# Tuning a minibinder against a Helotiales enoyl-CoA hydratase

Target enoyl-CoA hydratase (possibly one domain of the protein): MNNLRQTTIGLVSGVARGAGNELLVSLDMRFATKTHTFLGQPEVGLGIIPGLGGVQYLSRLIGRGYAMEYILSGNDINANDAERIGWINKAFDTDVEMEGYVAALTGRLTLFPLDAIKAGRDAINAATRPRLEDSLADGAAFMELLRQESVQTRVKIGDRSDGDGERFLGENLPLLYAGGAA

Starting 67-residue minibinder: MKDLPKISLIIRAEYEFSVKNGKAVLNFRLYVRISPDNVETVEITVEEDTPALALEKVFDTLEEKFR

Co-folded model of the target and the binder:
Amino acid sequence: MNNLRQTTIGLVSGVARGAGNELLVSLDMRFATKTHTFLGQPEVGLGIIPGLGGVQYLSRLIGRGYAMEYILSGNDINANDAERIGWINKAFDTDVEMEGYVAALTGRLTLFPLDAIKAGRDAINAATRPRLEDSLADGAAFMELLRQESVQTRVKIGDRSDGDGERFLGENLPLLYAGGAA
Amino acid sequence: MKDLPKISLIIRAEYEFSVKNGKAVLNFRLYVRISPDNVETVEITVEEDTPALALEKVFDTLEEKFR
């Protein structure tokens, strides 16, 4: 659970899948560049589920319907669509524009009473924070599913990208989804 | 002139996931902006039987480093 005192802001200029996206959706807010950004949770296609709490956070961000679509299918989302459905706060054409926006945002926050910012953040978290037991149940399901031989076969196929796992996974998703049948 | 990382943590991240001896092994490399000109790299490795607690360890590390 994100119990940091500071406001947390994620910046994305590329691919964030699996555990990377679970970290991203656990932050207070997220911004991305449009070029080459894809977010996703591919775990169900591999025979597991997101085990780090990302199901709980992402479902709150995008609602039940979109969470069902993206988590169960493992489909990537681009930055424009991610903005439209609430996965990220805003998409930018360039890193410079994104960093400028965030610098202005954080600069504004430095002018505000810190106790009020912290109280506002705590209130938002109280209204939206996942229940710990639900995240623990997701992690337990992840570990149980991971023990299956068919799942381990699919995970090994995905991991054999020779050190370029994120690009290999994105380019080979249809093959990987079928790999457990081979 | 407030210290930026005491107010907001601006984070870019890279990660790797693997399975080792039936455990999830997660390696995070976090790039945290500490001033307009400086970014600090934080590397965190987590081996967990309880994956849902892995991100708590990441956030605990950030709290300790930037409190």
């Amino acid at each position: 659970m994100n119990n940091l005192r500071q406001t947390t802001i994620g910046l994305v200029s590329g691919v964030a899948r699996g555990a990377g996206n679970e970290l991203l959706v656990s932050l207070d807010m997220r911004f991305a560049t449009k070029t080459h950004t894809f977010l996703g949770q591919p775990e169900v296609g591999l025979g597991i589920i997101p085990g780090l709490g990302g199901v709980q956070y992402l479902s709150r961000l995008i609602g039940r319907g979109y969470a069902m679509e993206y988590i169960l299918s493992g489909n990537d989302i681009n930055a424009n669509d991610a903005e439209r459905i609430g996965w990220i706060n805003k998409a930018f054409d360039t890193d410079v524009e994104m960093e400028g926006y965030v610098a202005a945002l954080t600069g504004r926050l430095t002018l505000f009473p810190l106790d009020a910012i912290k109280a506002g953040r705590d209130a938002i978290n109280a209204a939206t924070r996942p229940r710990l037991e639900d995240s623990l149940a997701d992690g337990a399901a992840f570990m149980e599913l991971l023990r299956q031989e068919s799942v381990q076969t699919r995970v090994k196929i995905g991991d054999r990208s020779d050190g370029d796992g994120e690009r290999f996974l994105g380019e080979n998703l249809p093959l990987l989804y079928a790999g457990g049948a081979a | 002139m407030k210290d930026l990382p005491k107010i907001s943590l601006i984070i870019r991240a890279e990660y790797e996931f693997s399975v080792k001896n039936g455990k999830a092994v997660l390696n995070f490399r976090l790039y945290v902006r500490i001033s307009p000109d400086n970014v600090e790299t934080v590397e965190i490795t987590v081996e967990e039987d309880t994956p849902a607690l892995a991100l708590e360890k990441v956030f605990d590390t950030l709290e300790e480093k930037f409190r």

The site combined an exposed strand edge on the target, T7 to L11, with surrounding helices and loops. The binder's first strand paired with that edge, while its helix lay across a largely hydrophobic surface including target L23, L52, L136 and F142.

All structures and binding effects here came from computation, not experiment. Swaps always refer to binder residues, and each mutant was built on and compared with the best design so far.

## The paired strand and its neighbors

K6P+S8R+R12Q+E56D changed R12, which formed salt bridges with target D95 and E99, and three residues that only grazed the target. Predicted affinity fell sharply. The binder shifted, and although R8 made backbone hydrogen bonds to target T7 and I9, Q12 merely brushed target L11. Losing the charge pairing may have contributed.

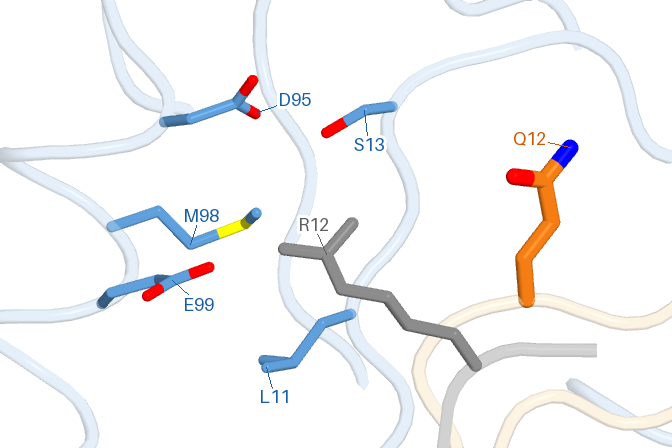
R12Q near target L11, S13, D95 and E99, with the old side chain gray, the new one orange and target residues blue. Each close-up shows one of several predicted models, with close polar atoms joined by dashes; the text counts only contacts that most of the models share.

In I10L+F17Q+L30E+E56K, I10 had nestled against target I9, L11, V102 and T106, and F17 against target F142; L30 and E56 were peripheral. This variant's computed affinity was much lower, and it could not be placed reliably. Putting polar groups in place of F17 and L30 plausibly hurt packing or folding.

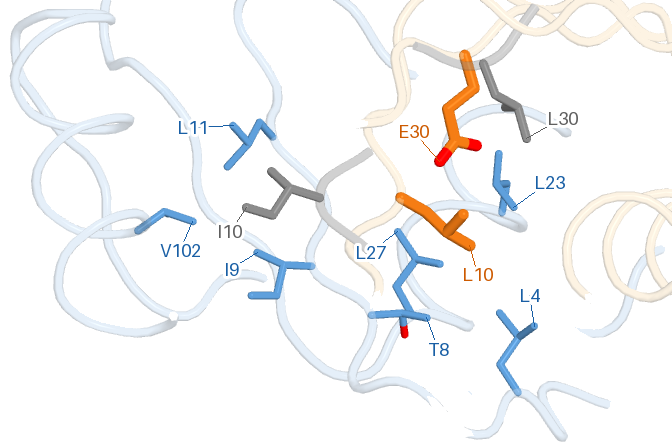
I10L and L30E, overlaid on the earlier pose, near target I9, L11, L23 and V102.

I10F+E63W enlarged that same I10 and replaced a glutamate that skimmed target L4, R5 and Q6. With these swaps, the binder was expected to bind far less avidly. No trustworthy pose emerged, so crowding by the aromatic rings was only a guess.

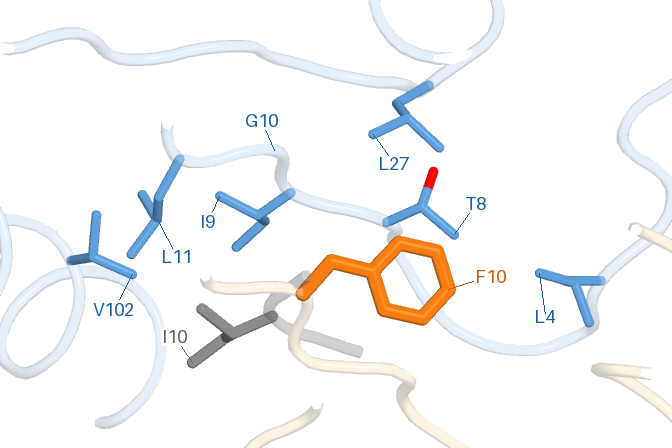
I10F, overlaid on the earlier pose, among target I9, L11, L27 and V102.

## The helix and the sheet beside it

Y15F+L53V+L55K+F66L touched several patches. Y15 hydrogen-bonded to target E166 and the R17 backbone, L53 leaned on target L136, L55 lay against target E22, L23 and L52, and F66's backbone bonded to target Q6. According to the prediction, this mutant bound much worse. Its placement was uncertain, but a lysine among the target's leucines could have been costly, since burying charge strips away its water.

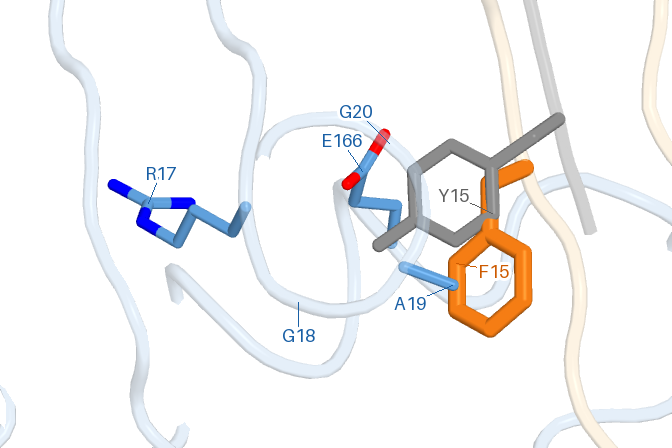
Y15F beside target R17, A19, G20 and E166.

I10V+L26Y+P51V+F59V combined another I10 swap with changes to L26 (on target L52), P51 (on target G139, F142 and M143) and F59 (spanning target M1, N2, L4, L23, S26 and L27). Modelled affinity diminished. Y26 added target A19, but V10 lost target T106, V51 moved to target L23 and L52, and V59 reached only target R5. Binder A52 also lost its contacts, suggesting a poorly seated helix.

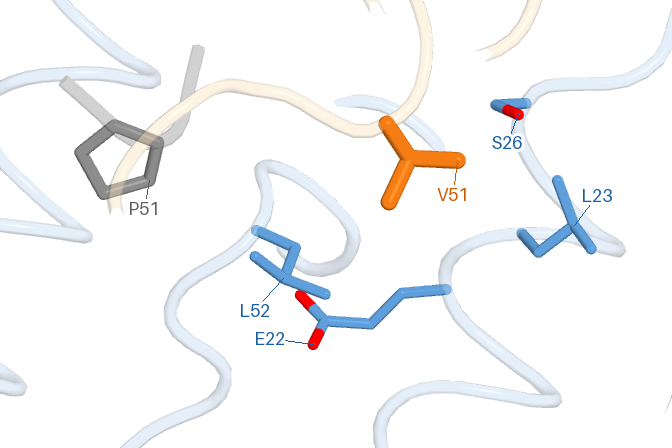
P51V near target E22, L23, S26 and L52, with the old binder overlaid on the new pose.

## The strand pairing and the leucine patch

I7L+I11T replaced two residues whose backbones paired with the target, I7 with its T7 and I11 with its I9 and L11. Predicted affinity was far lower. The binder slid, both positions lost those bonds, and S8 took over pairing with target T7 and I9. Side chains probably helped set the strand's alignment, even where the backbone did the bonding.

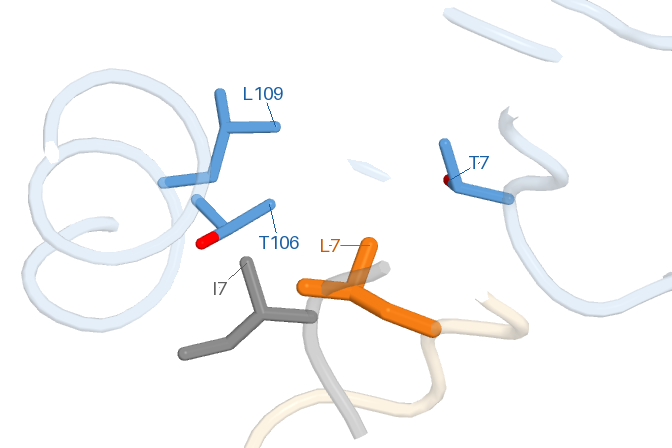
I7L near target T7, T106 and L109, with the old binder overlaid on the new pose.

F28T+L62M altered F28, which rested on target A19 and L23, and L62, which met target L4. With this pair, the binder was expected to hold on far more weakly. Neither new residue kept a stable contact, and the pose moved. Lost packing was a possible cause, though neither swap was tested alone.

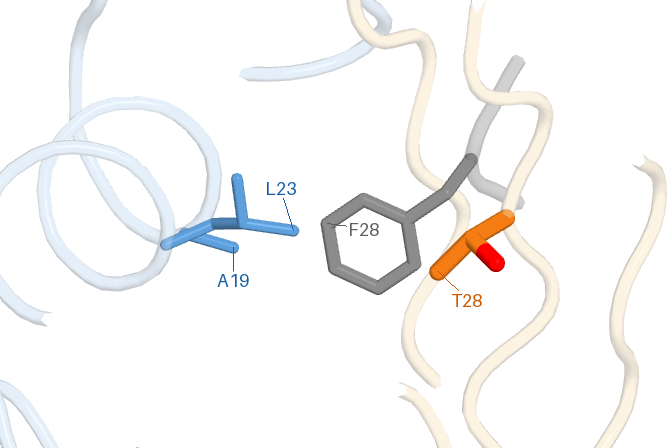
F28T beside target A19 and L23.

Y15S+F28E removed two aromatics: Y15, with its hydrogen bonds to target R17 and E166, and F28 over target A19 and L23. The prediction had it binding better, and it became the best design so far. S15 touched target A19, E28 still met target L23, and binder F17 gained target A19 and L52. Removing bulk may have let F17 settle in; in this combination, neither ring was needed.

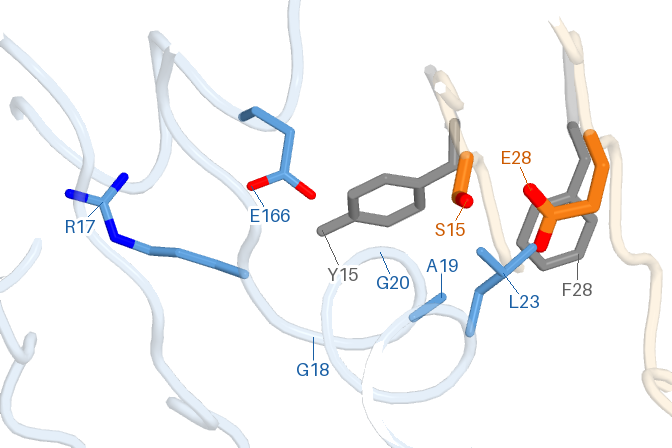
Y15S and F28E near target R17, A19, L23 and E166.

L55R+F59H changed the helix residues covering target E22, L23 and L52 (L55) and target N2, L4, S26 and L27 (F59). Computed affinity dropped steeply. R55 hydrogen-bonded to the backbone of target A19 and L52, and H59 to target S26, but F59's broad packing was gone. The new bonds apparently did not repay the lost hydrophobic cover.

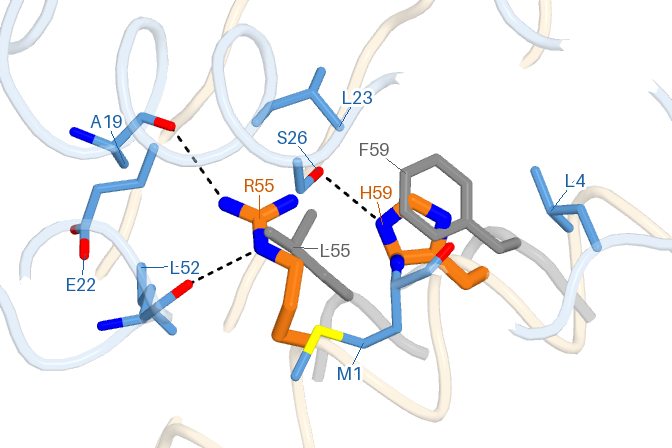
L55R and F59H near target L4, A19, L23, S26 and L52.

## Along the first strand and its leading loop

I10L+R12D+S15N+E56Q revisited I10's hydrophobic pocket and R12's salt bridges, along with S15 on target A19 and the peripheral E56. Predicted affinity was much lower. N15 kept its partner, but L10 only skimmed target I9 and L11, and D12 had no lasting contact. Aspartate was likely repelled by target D95 and E99, and leucine's different branching may have fitted poorly.

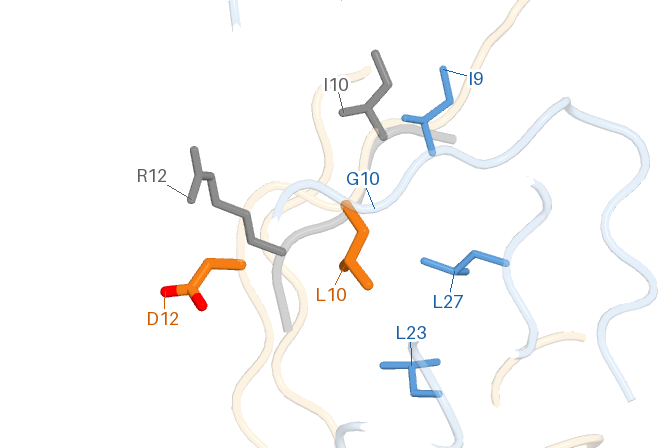
I10L and R12D with target I9, G10, L23 and L27, the old binder overlaid on the new pose.

I7F+R12K+A54E+F66W changed I7 (on target T7 and T110), the salt-bridging R12, A54 (close to target L52) and F66 (backbone-bonded to target Q6). The binder was expected to bind far less avidly. Without a dependable pose the cause stayed unclear, though K12 had at least kept the positive charge.

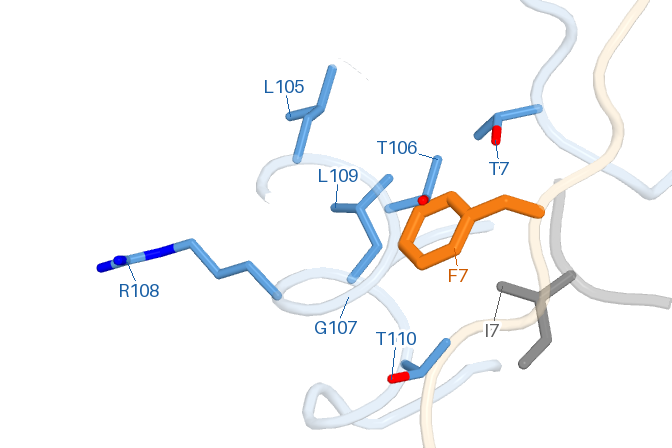
I7F, overlaid on the earlier pose, near target T7, T106, L109 and T110.

P5S+V19I altered P5, whose backbone bonded to target Q6, and V19, which sat on target F142, M143 and L146. According to the prediction, binding was about the same, and the swaps were not kept. S5 retained the backbone bond, and I19 still met target F142 and L146, so both seemed to fill their old roles.

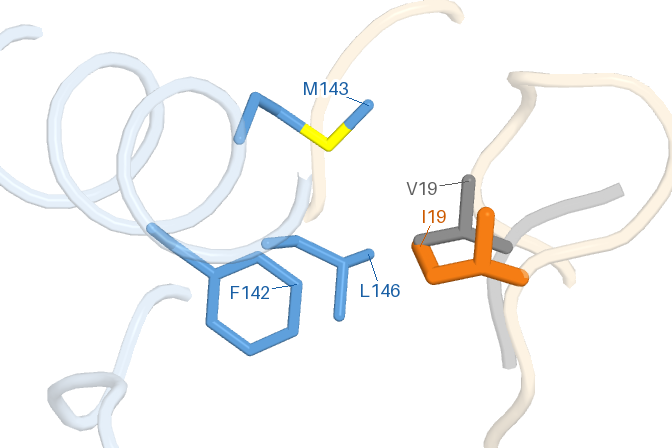
V19I against target F142, M143 and L146.

L9Y+F17I+F59L+E63K changed L9, paired with target T7 and I9; F17, on target A19, L52 and F142; the broadly packed F59; and E63, salt-bridged to target R5. Modelled affinity fell heavily. In a shifted pose, Y9 occupied I10's former pocket, I17 kept only target L52, L59 hardly reached the surface, and K63 lost the bridge. Less aromatic coverage and the reversed charge probably both mattered.

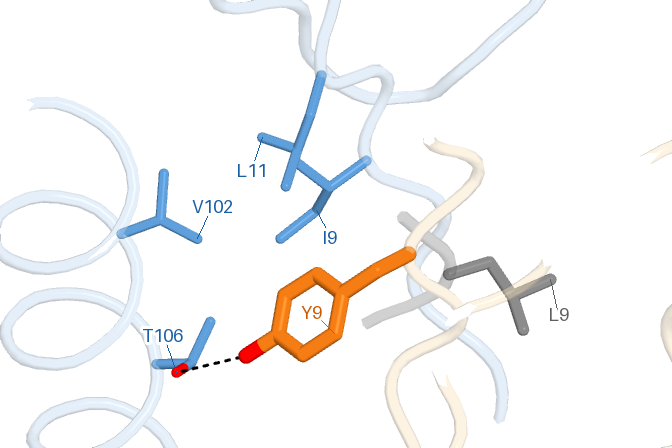
L9Y among target I9, L11, V102 and T106, with the old binder overlaid on the new pose.

P5V+L9E changed P5 beside target Q6, and L9, which contacted target L4, Q6 and T8 besides pairing with the strand. Predicted affinity was lower. V5 found a patch around target L109 and L114, but E9 touched only target L11, and the backbone pairing at binder positions 7 and 9 disappeared. A carboxylate likely suited this sheltered seam poorly.

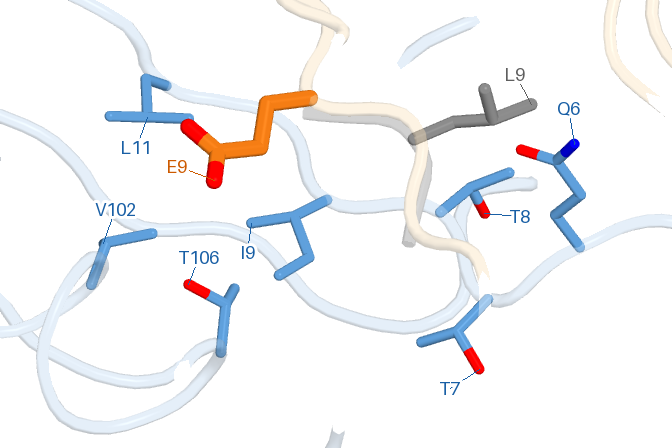
L9E near target T7, I9, L11, V102 and T106.

I7L+L9H+L26A+F59S replaced the strand-pairing I7 and L9, L26 on target L52, and F59 on target L4 and L27. The binder was expected to bind far more weakly. No credible pose was found; trimming hydrophobic side chains in several places may have left too little to anchor it.

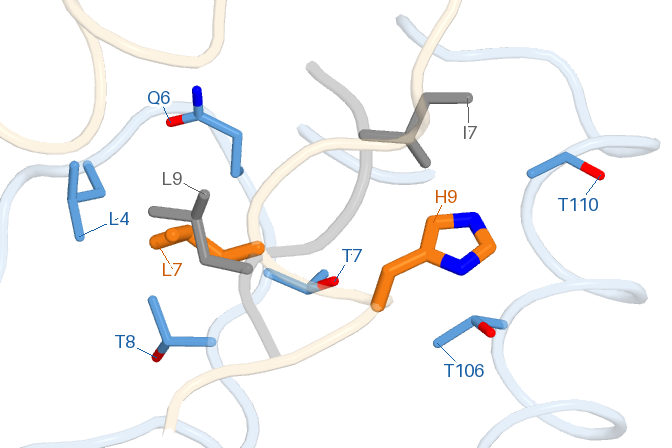
I7L and L9H, overlaid on the earlier pose, near target L4, Q6, T7 and T110.

P5E+S8I+A13N+T50N changed P5 at target Q6, S8 on target T106, and A13 and T50, which only grazed target L23 and L136 respectively. The prediction had it binding better, and the swaps were kept. N13 hydrogen-bonded to the backbone of target G20 and N50 to that of target L136, both adding packing, while E5 did little. The strand pairing moved by one residue, with I8 now bonded to target T7 and I9. Since similar slips occurred in losing mutants, the asparagines or the strand-friendly isoleucine may have made the difference, but none was isolated.

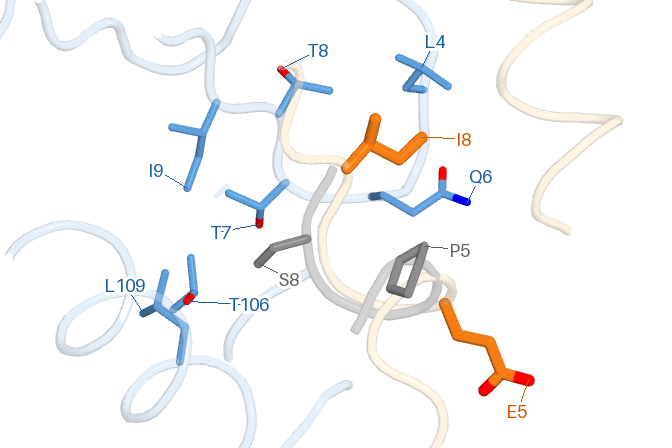
S8I and P5E along target Q6, T7, I9 and T106.

## What the target wants

The overall best design carried P5E+S8I+A13N+Y15S+F28E+T50N. It was predicted to bind far better than the start, with a confidently modelled interface.

Final sequence: MKDLEKIILIIRNESEFSVKNGKAVLNERLYVRISPDNVETVEITVEEDNPALALEKVFDTLEEKFR

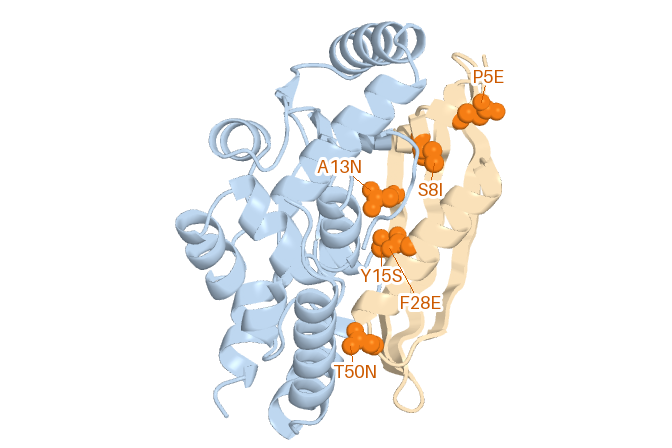
The final complex, target pale blue and binder pale orange, with side chains changed from the start as orange spheres.

The predictions favored a hydrophobic strand paired with target T7 to L11. Binder K6, I8 and I10 supplied the backbone bonds, while I7 and L9 lay against target V102, T106 and L109. They also favored nonpolar cover over target L4, L23, L27, L52 and F142, provided by binder F17, L26, P51, L55 and F59.

Polar groups fitted where they had partners: binder N13 and N50 with target backbone, E63 with target R5, and arginine with target E99 (first R12, finally R33). Position 15 tolerated a small serine alongside glutamate at 28.

The predictions argued against charge at binder positions 9 and 55, shrinking F59, and replacing I7, I10 or R12. Every mutant changed several residues, so these warnings applied most firmly to the combinations tried.